Interviewer: The binder covers a largely helical surface of the Legionella 16 kD immunogenic protein, where tryptophans and methionines lie among lysines and arginines.

The target sequence is: MFKRIVWLPILMMTASLAAPVYAASSTDSTDQPATTSSQTSSSTDNSTGNGQQCPPMKRWQEMVQTLQLTQDQQDKIKAIKDNAKSTMKDNWQQMKSIREEMKALVMSPTLDQAKLDSLIQQKTNLMASMMKTKITMKNQIYNLLNDQQKQQYQTLMSQWEAKRKQMWQNMGC

The starting minibinder, 63 residues long, is: MEHISLNEILRELGRVMVYFEDRGNRLGMILASFKTMERVLEYNDNPKERDIMYDMFLDEFPD

Here is the predicted structure of the unmutated complex.
């Protein structure tokens, strides 16, 4: 209970972190390979544990099966995702350093305006880089698909969008 | 000294995402995803759980 309360106030307090609004959402039409288990079976069956059913972070497996991805396509997509993840880890390490420096500025007796401006710019650039990394990865994956697979992927994305709220409701076992 | 389990973080994120999605607040959803990553990297020292969060940020979190 108290952790849910903490989340709500935190989000209201962090409205000043609107940097992600920077237009990253305009490129969300790209292929999203996820390892999806085909266990989208109705929850009336089986011992899917009471309330312990994890939301499928397994969109990959659904994509593999629905689009009938070849093993060669699967291997190439994994390589693309591994490269994007390496870049993302580096970006988040830099974000951590900036957060520590900003904490120090908050507690300083005299706010260094030039350093604050520099940290804000660095943070904004990193957030843009993270969105660019996600978009680039999605585009590279999409371009591995043949024309029929691209059309099937577009249909699959629409289905994921229609079920997005259900996915969030089942997040975290 | 505090440690936050991955499952607990993801469960709370899911509830926050439903809250913002019901209100059409995409900015709130994006901010929640970034804040979740910050908290994981600050309070979770498990390399495997952190690796999972990078995958989720790339694959599942909104942009």
């Amino acid at each position: 209970m108290f952790k849910r309360i903490v989340w709500l106030p935190i989000l209201m307090m962090t409205a000043s972190l609107a940097a992600p609004v920077y237009a990253a959402s305009s490129t969300d039409s790209t292929d999203q390979p996820a390892t999806t288990s085909s266990q989208t079976s109705s929850s009336t069956d089986n011992s899917t544990g009471n309330g312990q059913q994890c939301p499928p972070m397994k969109r990959w497996q659904e994509m593999v099966q629905t689009l009938q991805l070849t093993q060669d396509q699967q291997d190439k997509i994994k390589a693309i995702k591994d490269n994007a993840k390496s870049t993302m880890k580096d970006n988040w390490q830099q974000m951590k350093s900036i957060r520590e420096e900003m904490k120090a500025l908050v507690m300083s007796p005299t706010l260094d305006q030039a350093k604050l401006d520099s940290l804000i710019q660095q943070k904004t650039n990193l957030m843009a880089s993270m969105m660019k990394t996600k978009i680039t990865m999605k585009n590279q994956i999409y371009n591995l698909l043949n024309d029929q697979q691209k059309q099937q992927y577009q249909t699959l994305m629409s289905q994921w969008e229609a079920k997005r709220k259900q996915m969030w409701q089942n997040m975290g076992c | 000294m505090e440690h936050i389990s991955l499952n607990e973080i993801l469960r709370e994120l899911g509830r926050v995402m439903v809250y913002f999605e019901d209100r059409g607040n995409r900015l709130g959803m994006i901010l929640a995803s970034f804040k979740t990553m910050e908290r994981v990297l600050e309070y979770n020292d498990n390399p495997k759980e952190r690796d999972i969060m990078y995958d989720m940020f790339l694959d599942e979190f909104p942009d």

How do they meet?

Designer: The binder's first helix lies against target Trp168 and Met171, its second covers Trp92, and its third reaches Met88 and Met137. Acidic binder residues pair with the surrounding positive charges. All the structures and outcomes here are predictions from models, untested by experiment.

Interviewer: What does Ile30→Phe/Leu58→Phe do to the binder?

Designer: It ranks worse than the starting design, our baseline. In helix 3, Leu58 rests against target Ala84, Lys85, Met88 and Met137. Phenylalanine keeps those and adds Thr133 and Lys134, while binder Phe30 gains target Met127. However, the binder shifts and loses a salt bridge to target Lys89, so the added bulk may disturb the fit.

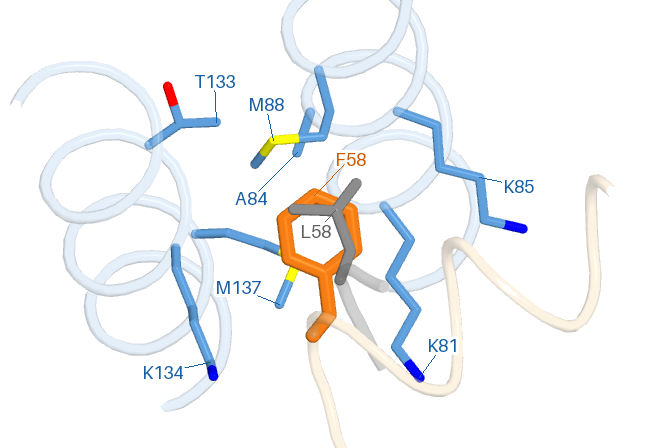
Leu58→Phe is shown near target Ala84, Met88 and Met137, with the old side chain gray, the new one orange and target residues blue. These views use one predicted model apiece and draw its polar contacts as dashes; only those that persist from model to model count as bonds in the text.

Interviewer: What about Leu27→Phe/Arg39→Lys?

Designer: That candidate ranks about level with the baseline. Neither helix 2 position has a steady contact with the target before or after, which probably explains the indifference. Level candidates are not carried forward.

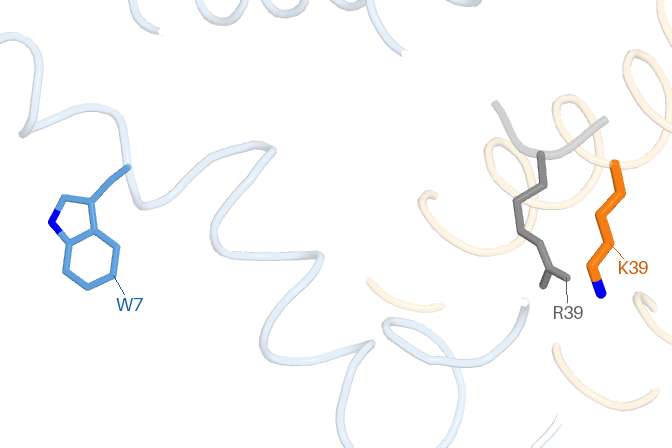
Arg39→Lys is shown with target Trp7.

Interviewer: And Arg26→Glu/Glu42→Gln?

Designer: The ranking is essentially unchanged. In helix 2, Glu26 makes a new salt bridge to target Arg164, while position 42 exchanges bridges to target Arg99 and Lys103 for a hydrogen bond to Arg99. The gain and loss may cancel.

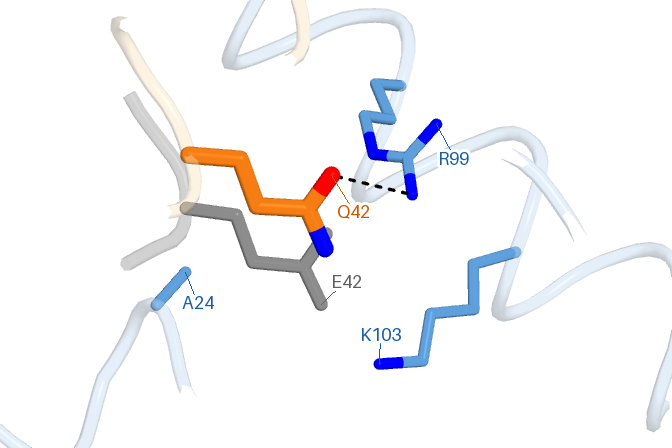
Glu42→Gln appears with target Arg99 and Lys103.

Interviewer: How does Leu10→Tyr/Glu12→Asp fare in helix 1?

Designer: It comes out about even. Leu10 touches target Met171, and the larger tyrosine also reaches Cys54, Gly172 and Cys173. The shorter acid at binder position 12 loses target Trp7. The ring's wider reach brings no net benefit in this pairing.

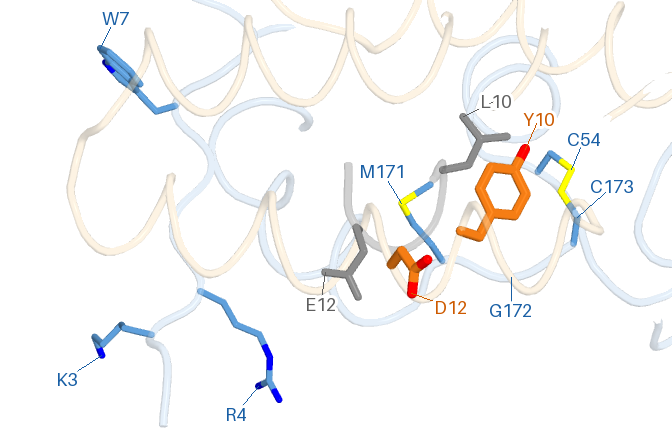
Leu10→Tyr/Glu12→Asp is shown with target Trp7, Cys54, Met171 and Cys173.

Interviewer: What happens with Asp55→Asn/Leu58→Glu in helix 3?

Designer: It comes out behind in the prediction. Asn55 makes a hydrogen bond to target Lys85 where aspartate has a salt bridge. Glu58 loses target Met88 and brings a charge into a partly nonpolar site, where shedding water is likely costly. Either substitution could be responsible.

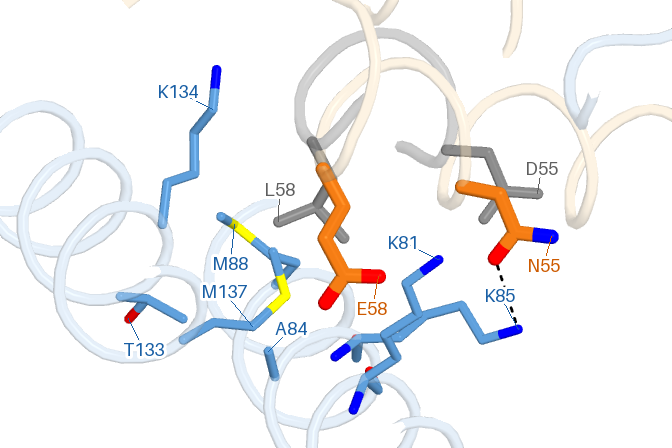
Asp55→Asn/Leu58→Glu is drawn with target Lys81, Lys85, Met88 and Met137.

Interviewer: And Val18→Leu/Leu31→Tyr/Tyr54→Glu?

Designer: It ranks about the same. Leu18 keeps valine's contacts with target Lys165, Trp168 and Gln169, and binder position 31 still only grazes the target. Glu54 retains target Lys85 but gives up the tyrosine's Met88, Lys89 and Trp92. The contacts don't readily explain why that loss is tolerated.

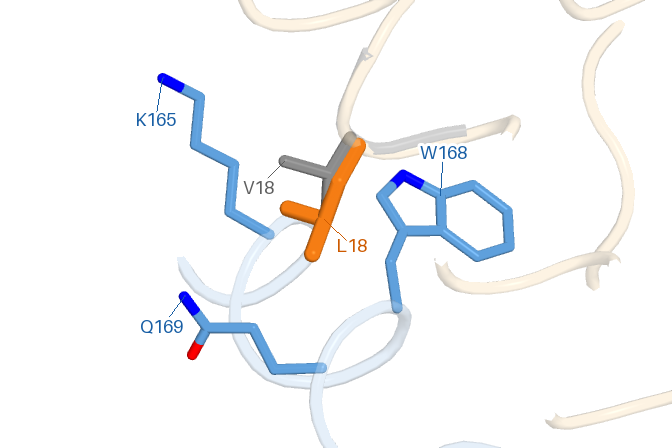
Val18→Leu appears with target Lys165, Trp168 and Gln169, the old binder overlaid on the new pose.

Interviewer: What comes of Phe34→Tyr/Tyr54→Asp/Met56→Leu?

Designer: It ranks far worse. In the baseline, binder Phe34 and Tyr54 both lean on target Trp92, and binder Met56 touches target Met171. The candidate cannot be placed reliably on the target, so there are no new contacts to interpret, and no single substitution can be blamed.

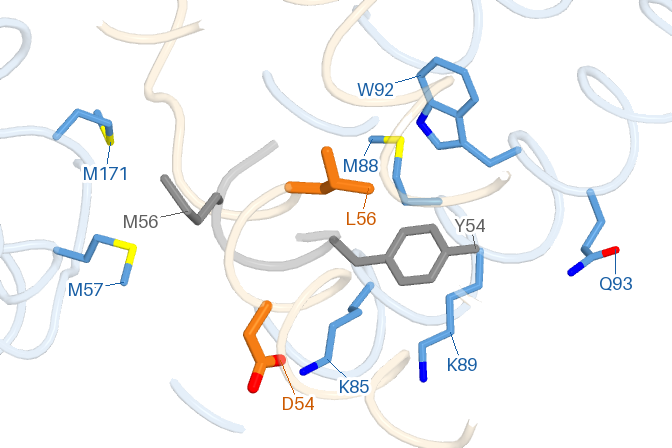
Tyr54→Asp/Met56→Leu is overlaid on the earlier pose, with target Lys85, Trp92 and Met171.

Interviewer: How about Phe34→Met/Glu38→Asp/Glu42→Met, all in helix 2?

Designer: The ranking hardly moves. Met34 keeps target Trp92 and Met127 but loses Met130. Asp38 retains the salt bridge to target Arg99 without reaching Trp92, and binder Met42 lies against that arginine in place of glutamate's salt bridges. A nonpolar residue at 34 and one nearby acid may be enough.

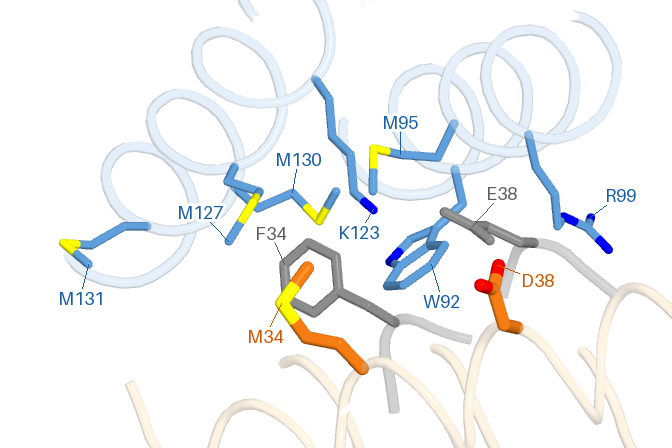
Phe34→Met/Glu38→Asp is shown with target Trp92, Arg99, Met127 and Met130.

Interviewer: And Glu21→Asn/Leu41→Ile?

Designer: This one is also level. In helix 1, Asn21 forfeits glutamate's salt bridge to target Arg164 and hydrogen bond to Trp168. In helix 2, Ile41 keeps target Trp92 and adds Lys96. New contacts elsewhere, with target Cys54 and Cys173, may help compensate.

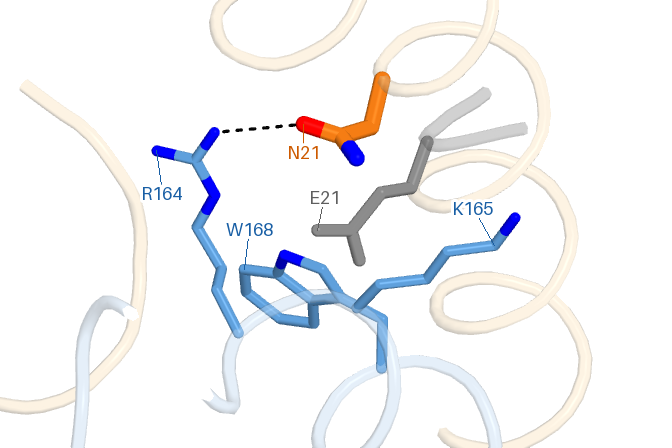
Glu21→Asn is drawn with target Arg164, Lys165 and Trp168.

Interviewer: Where does Leu31→Met/Leu58→Tyr land?

Designer: Behind the baseline. Position 31 goes from marginal contact to resting on target Met127, and Tyr58 adds target Lys134 to leucine's partners. Despite such gains, candidates with phenylalanine, glutamate or tyrosine at 58 all rank worse. Leucine seems to suit this site, although each replacement comes with another substitution.

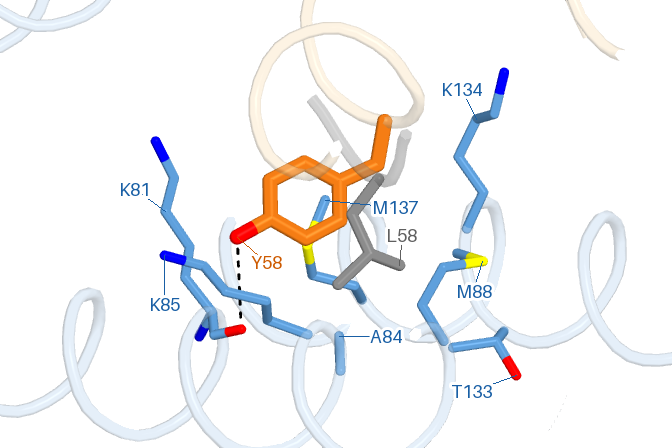
Leu58→Tyr appears with target Ala84, Met88, Lys134 and Met137.

Interviewer: What about Leu10→Met/Asp63→Gln?

Designer: It ranks better and becomes the baseline. Met10 keeps target Met171 and adds Cys173. At the binder's tail, Gln63 gives up aspartate's salt bridge to target Lys138 and only brushes that area. As the pose shifts, binder Leu6 settles against target Cys173 and binder Asn7 hydrogen-bonds to its backbone. Better seating of helix 1 may explain the gain, whichever substitution produces it.

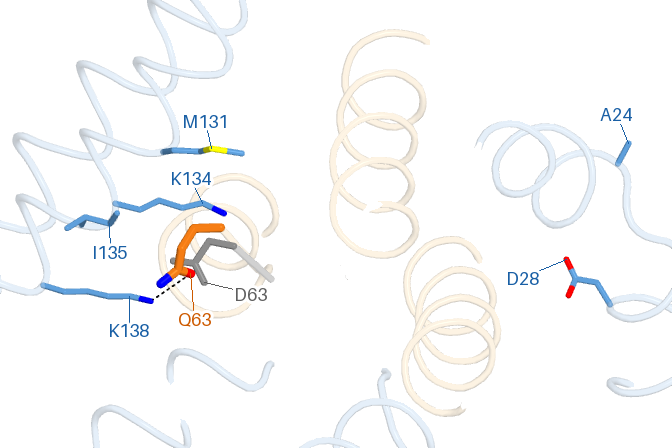
Asp63→Gln is shown with target Met131, Lys134, Ile135 and Lys138.

Interviewer: From there, what does Met17→Leu/Phe34→Arg/Leu41→Ile do?

Designer: It ranks worse. Leu17 still touches target Trp168, and Ile41 still touches target Trp92. Phe34 sits among target Trp92, Met95, Met127 and Met130, whereas arginine keeps only Trp92 and Met127. A charge in that hydrophobic patch is a plausible cause, though it isn't isolated.

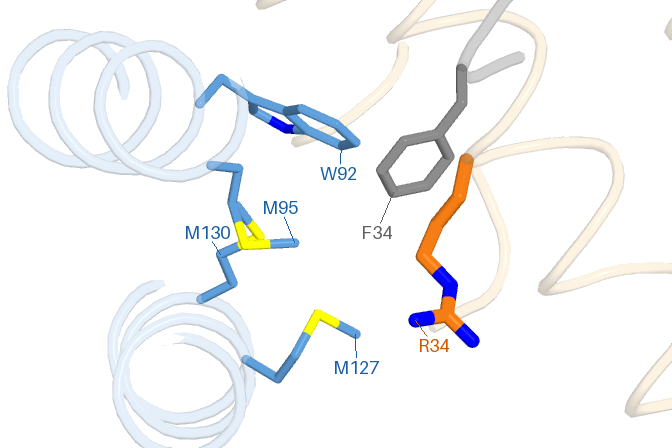
Phe34→Arg is drawn with target Trp92, Met95, Met127 and Met130.

Interviewer: And Met10→Leu/Phe34→Tyr/Asp59→Glu?

Designer: It comes out ahead, and all three carry forward. The restored Leu10 touches target Met171 and Gly172, releasing Cys173. Tyr34 keeps an aromatic ring against target Trp92, Met127 and Met130, though not Met95. In helix 3, Glu59 loses target Pro56 but now lies against Lys81 while keeping their salt bridge, perhaps helped by its extra length. The credit can't be divided, but Met10 is evidently dispensable here.

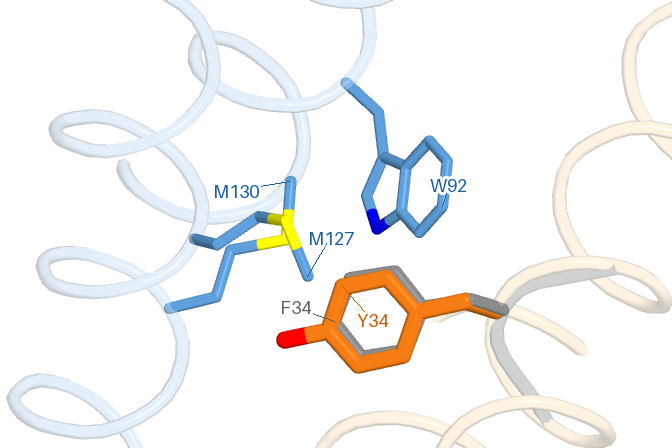
Phe34→Tyr appears with target Trp92, Met127 and Met130, the old binder overlaid on the new pose.

Interviewer: How does Arg11→Tyr/Tyr43→Pro/Met56→Ser fare?

Designer: It falls far behind. Tyr11 reaches target Trp168 where arginine only skims Met171, and binder Pro43 gains target Arg99. But proline lacks the backbone hydrogen that helices use and may distort helix 2, while the small Ser56 largely abandons methionine's contacts with target Pro55 and Pro56. Either could outweigh the gains.

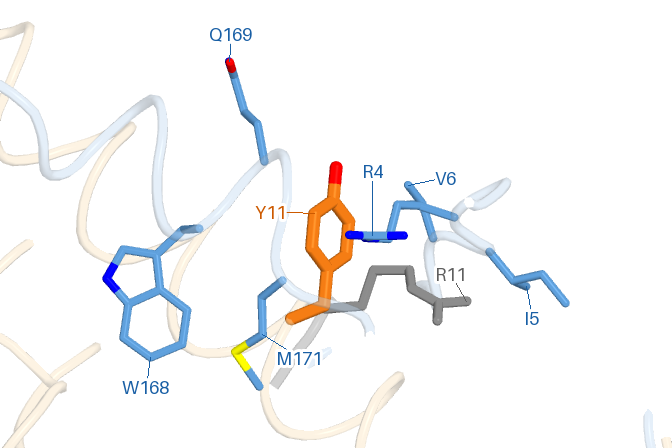
Arg11→Tyr is shown with target Trp168, Gln169 and Met171, the old binder overlaid on the new pose.

Interviewer: What happens with Leu13→Val/Asp55→Leu?

Designer: This candidate ranks better and is the new baseline. Position 13 scarcely meets the target either way. Leu55 loses aspartate's salt bridge to target Lys85 but stays against Lys85 and Pro56. A proline ring and a lysine's carbon chain offer nonpolar surface, which may suit leucine. Binder Leu41 also gains target Lys96, and binder Met56 regains target Met171, so the benefit may be spread out.

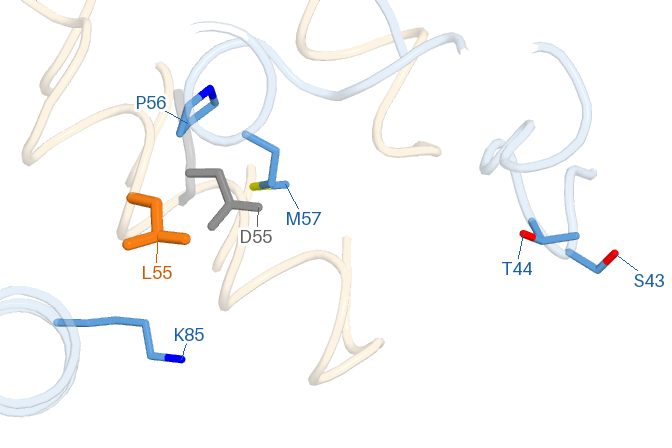
Asp55→Leu is drawn with target Pro56, Met57 and Lys85.

Interviewer: And Asp22→Asn/Glu49→Ala?

Designer: The prediction puts it behind. In helix 1, Asn22 replaces a salt bridge to target Lys165 with a hydrogen bond, and binder Val18 slips off the same lysine. Position 49 has no steady target contact in either form. That points toward the lost charge pair, although an indirect effect of Ala49 remains possible.

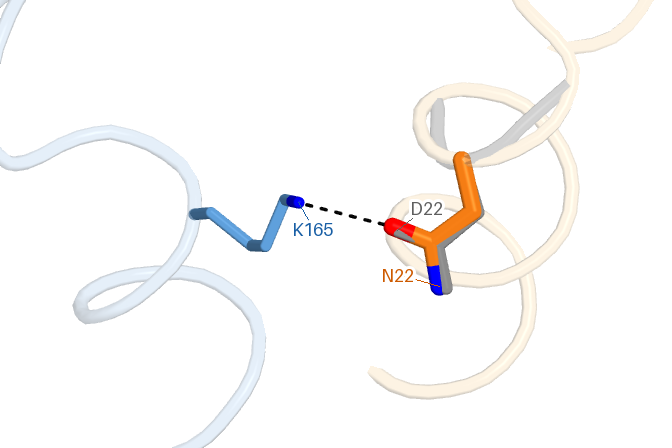
Asp22→Asn appears with target Lys165, the old binder overlaid on the new pose.

Interviewer: What about Leu6→Tyr/Glu21→Asp?

Designer: It ranks far worse. In the baseline, Leu6 rests on target Cys173 and Glu21 hydrogen-bonds to target Trp168. A bulkier ring and a shorter acid might unsettle both ends of helix 1, but the candidate's placement is too uncertain to tell.

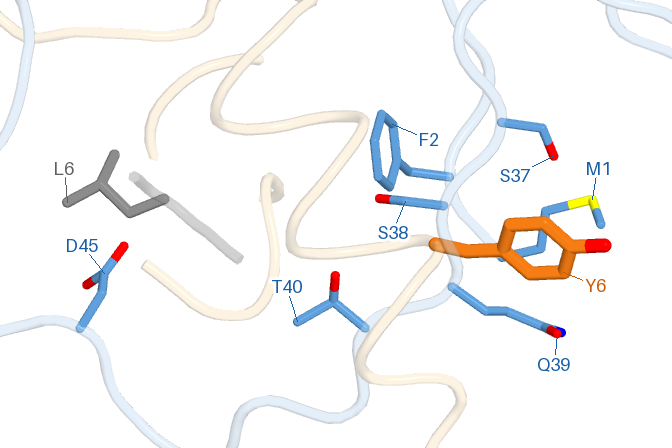
Leu6→Tyr is overlaid on the earlier pose, with target Met1, Phe2, Ser38 and Gln39.

Interviewer: And Leu6→Lys/Met37→Leu?

Designer: It comes out far behind. Lys6 exchanges leucine's nonpolar contact with target Cys173 for a hydrogen bond to its backbone. In helix 2, Leu37 keeps methionine's contact with target Trp92, but binder Phe57 loses that tryptophan and binder Glu42 loses its bridge to target Arg99. Both candidates that replace Leu6 drop sharply, suggesting it matters, though neither changes it alone.

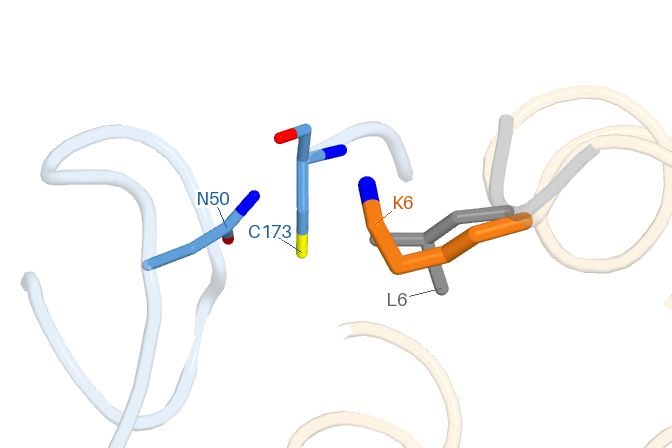
Leu6→Lys is shown with target Asn50 and Cys173, the old binder overlaid on the new pose.

Interviewer: Which design is best overall?

Designer: The one carrying Leu13→Val/Phe34→Tyr/Asp55→Leu/Asp59→Glu/Asp63→Gln. It ranks far better than the start, and its interface is predicted with confidence.

Its sequence is: MEHISLNEILREVGRVMVYFEDRGNRLGMILASYKTMERVLEYNDNPKERDIMYLMFLEEFPQ

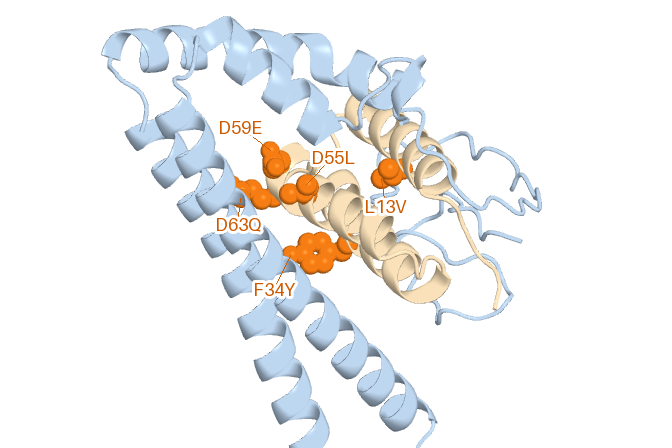
The final complex has the target in pale blue and the binder in pale orange, with side chains that differ from the start as orange spheres.

Interviewer: So what does this target want from a binder?

Designer: The predictions favor a hydrophobic center with acids around it. Binder Tyr34, Met37, Leu41 and Phe57 surround target Trp92. Aromatic side chains suit position 34, and methionine appears tolerable. In helix 3, leucine is favored at 58, against target Met88 and Met137, and fits at 55, against target Pro56 and Lys85. Helix 1 lays Leu6, Asn7 and Leu10 against the target's last few residues, and Met17 and Val18 against target Trp168.

Around that center, binder Asp22 pairs with target Lys165, binder Glu38 and Glu42 with target Arg99, and binder Glu59 with target Lys81. Not every salt bridge is needed, since the best design has no acid at 55 or 63.

With the caution that substitutions come in groups, the predictions argue against rings or an acid at binder position 58, arginine at 34, replacing Leu6, neutralizing Asp22, shrinking Met56 and putting proline in helix 2.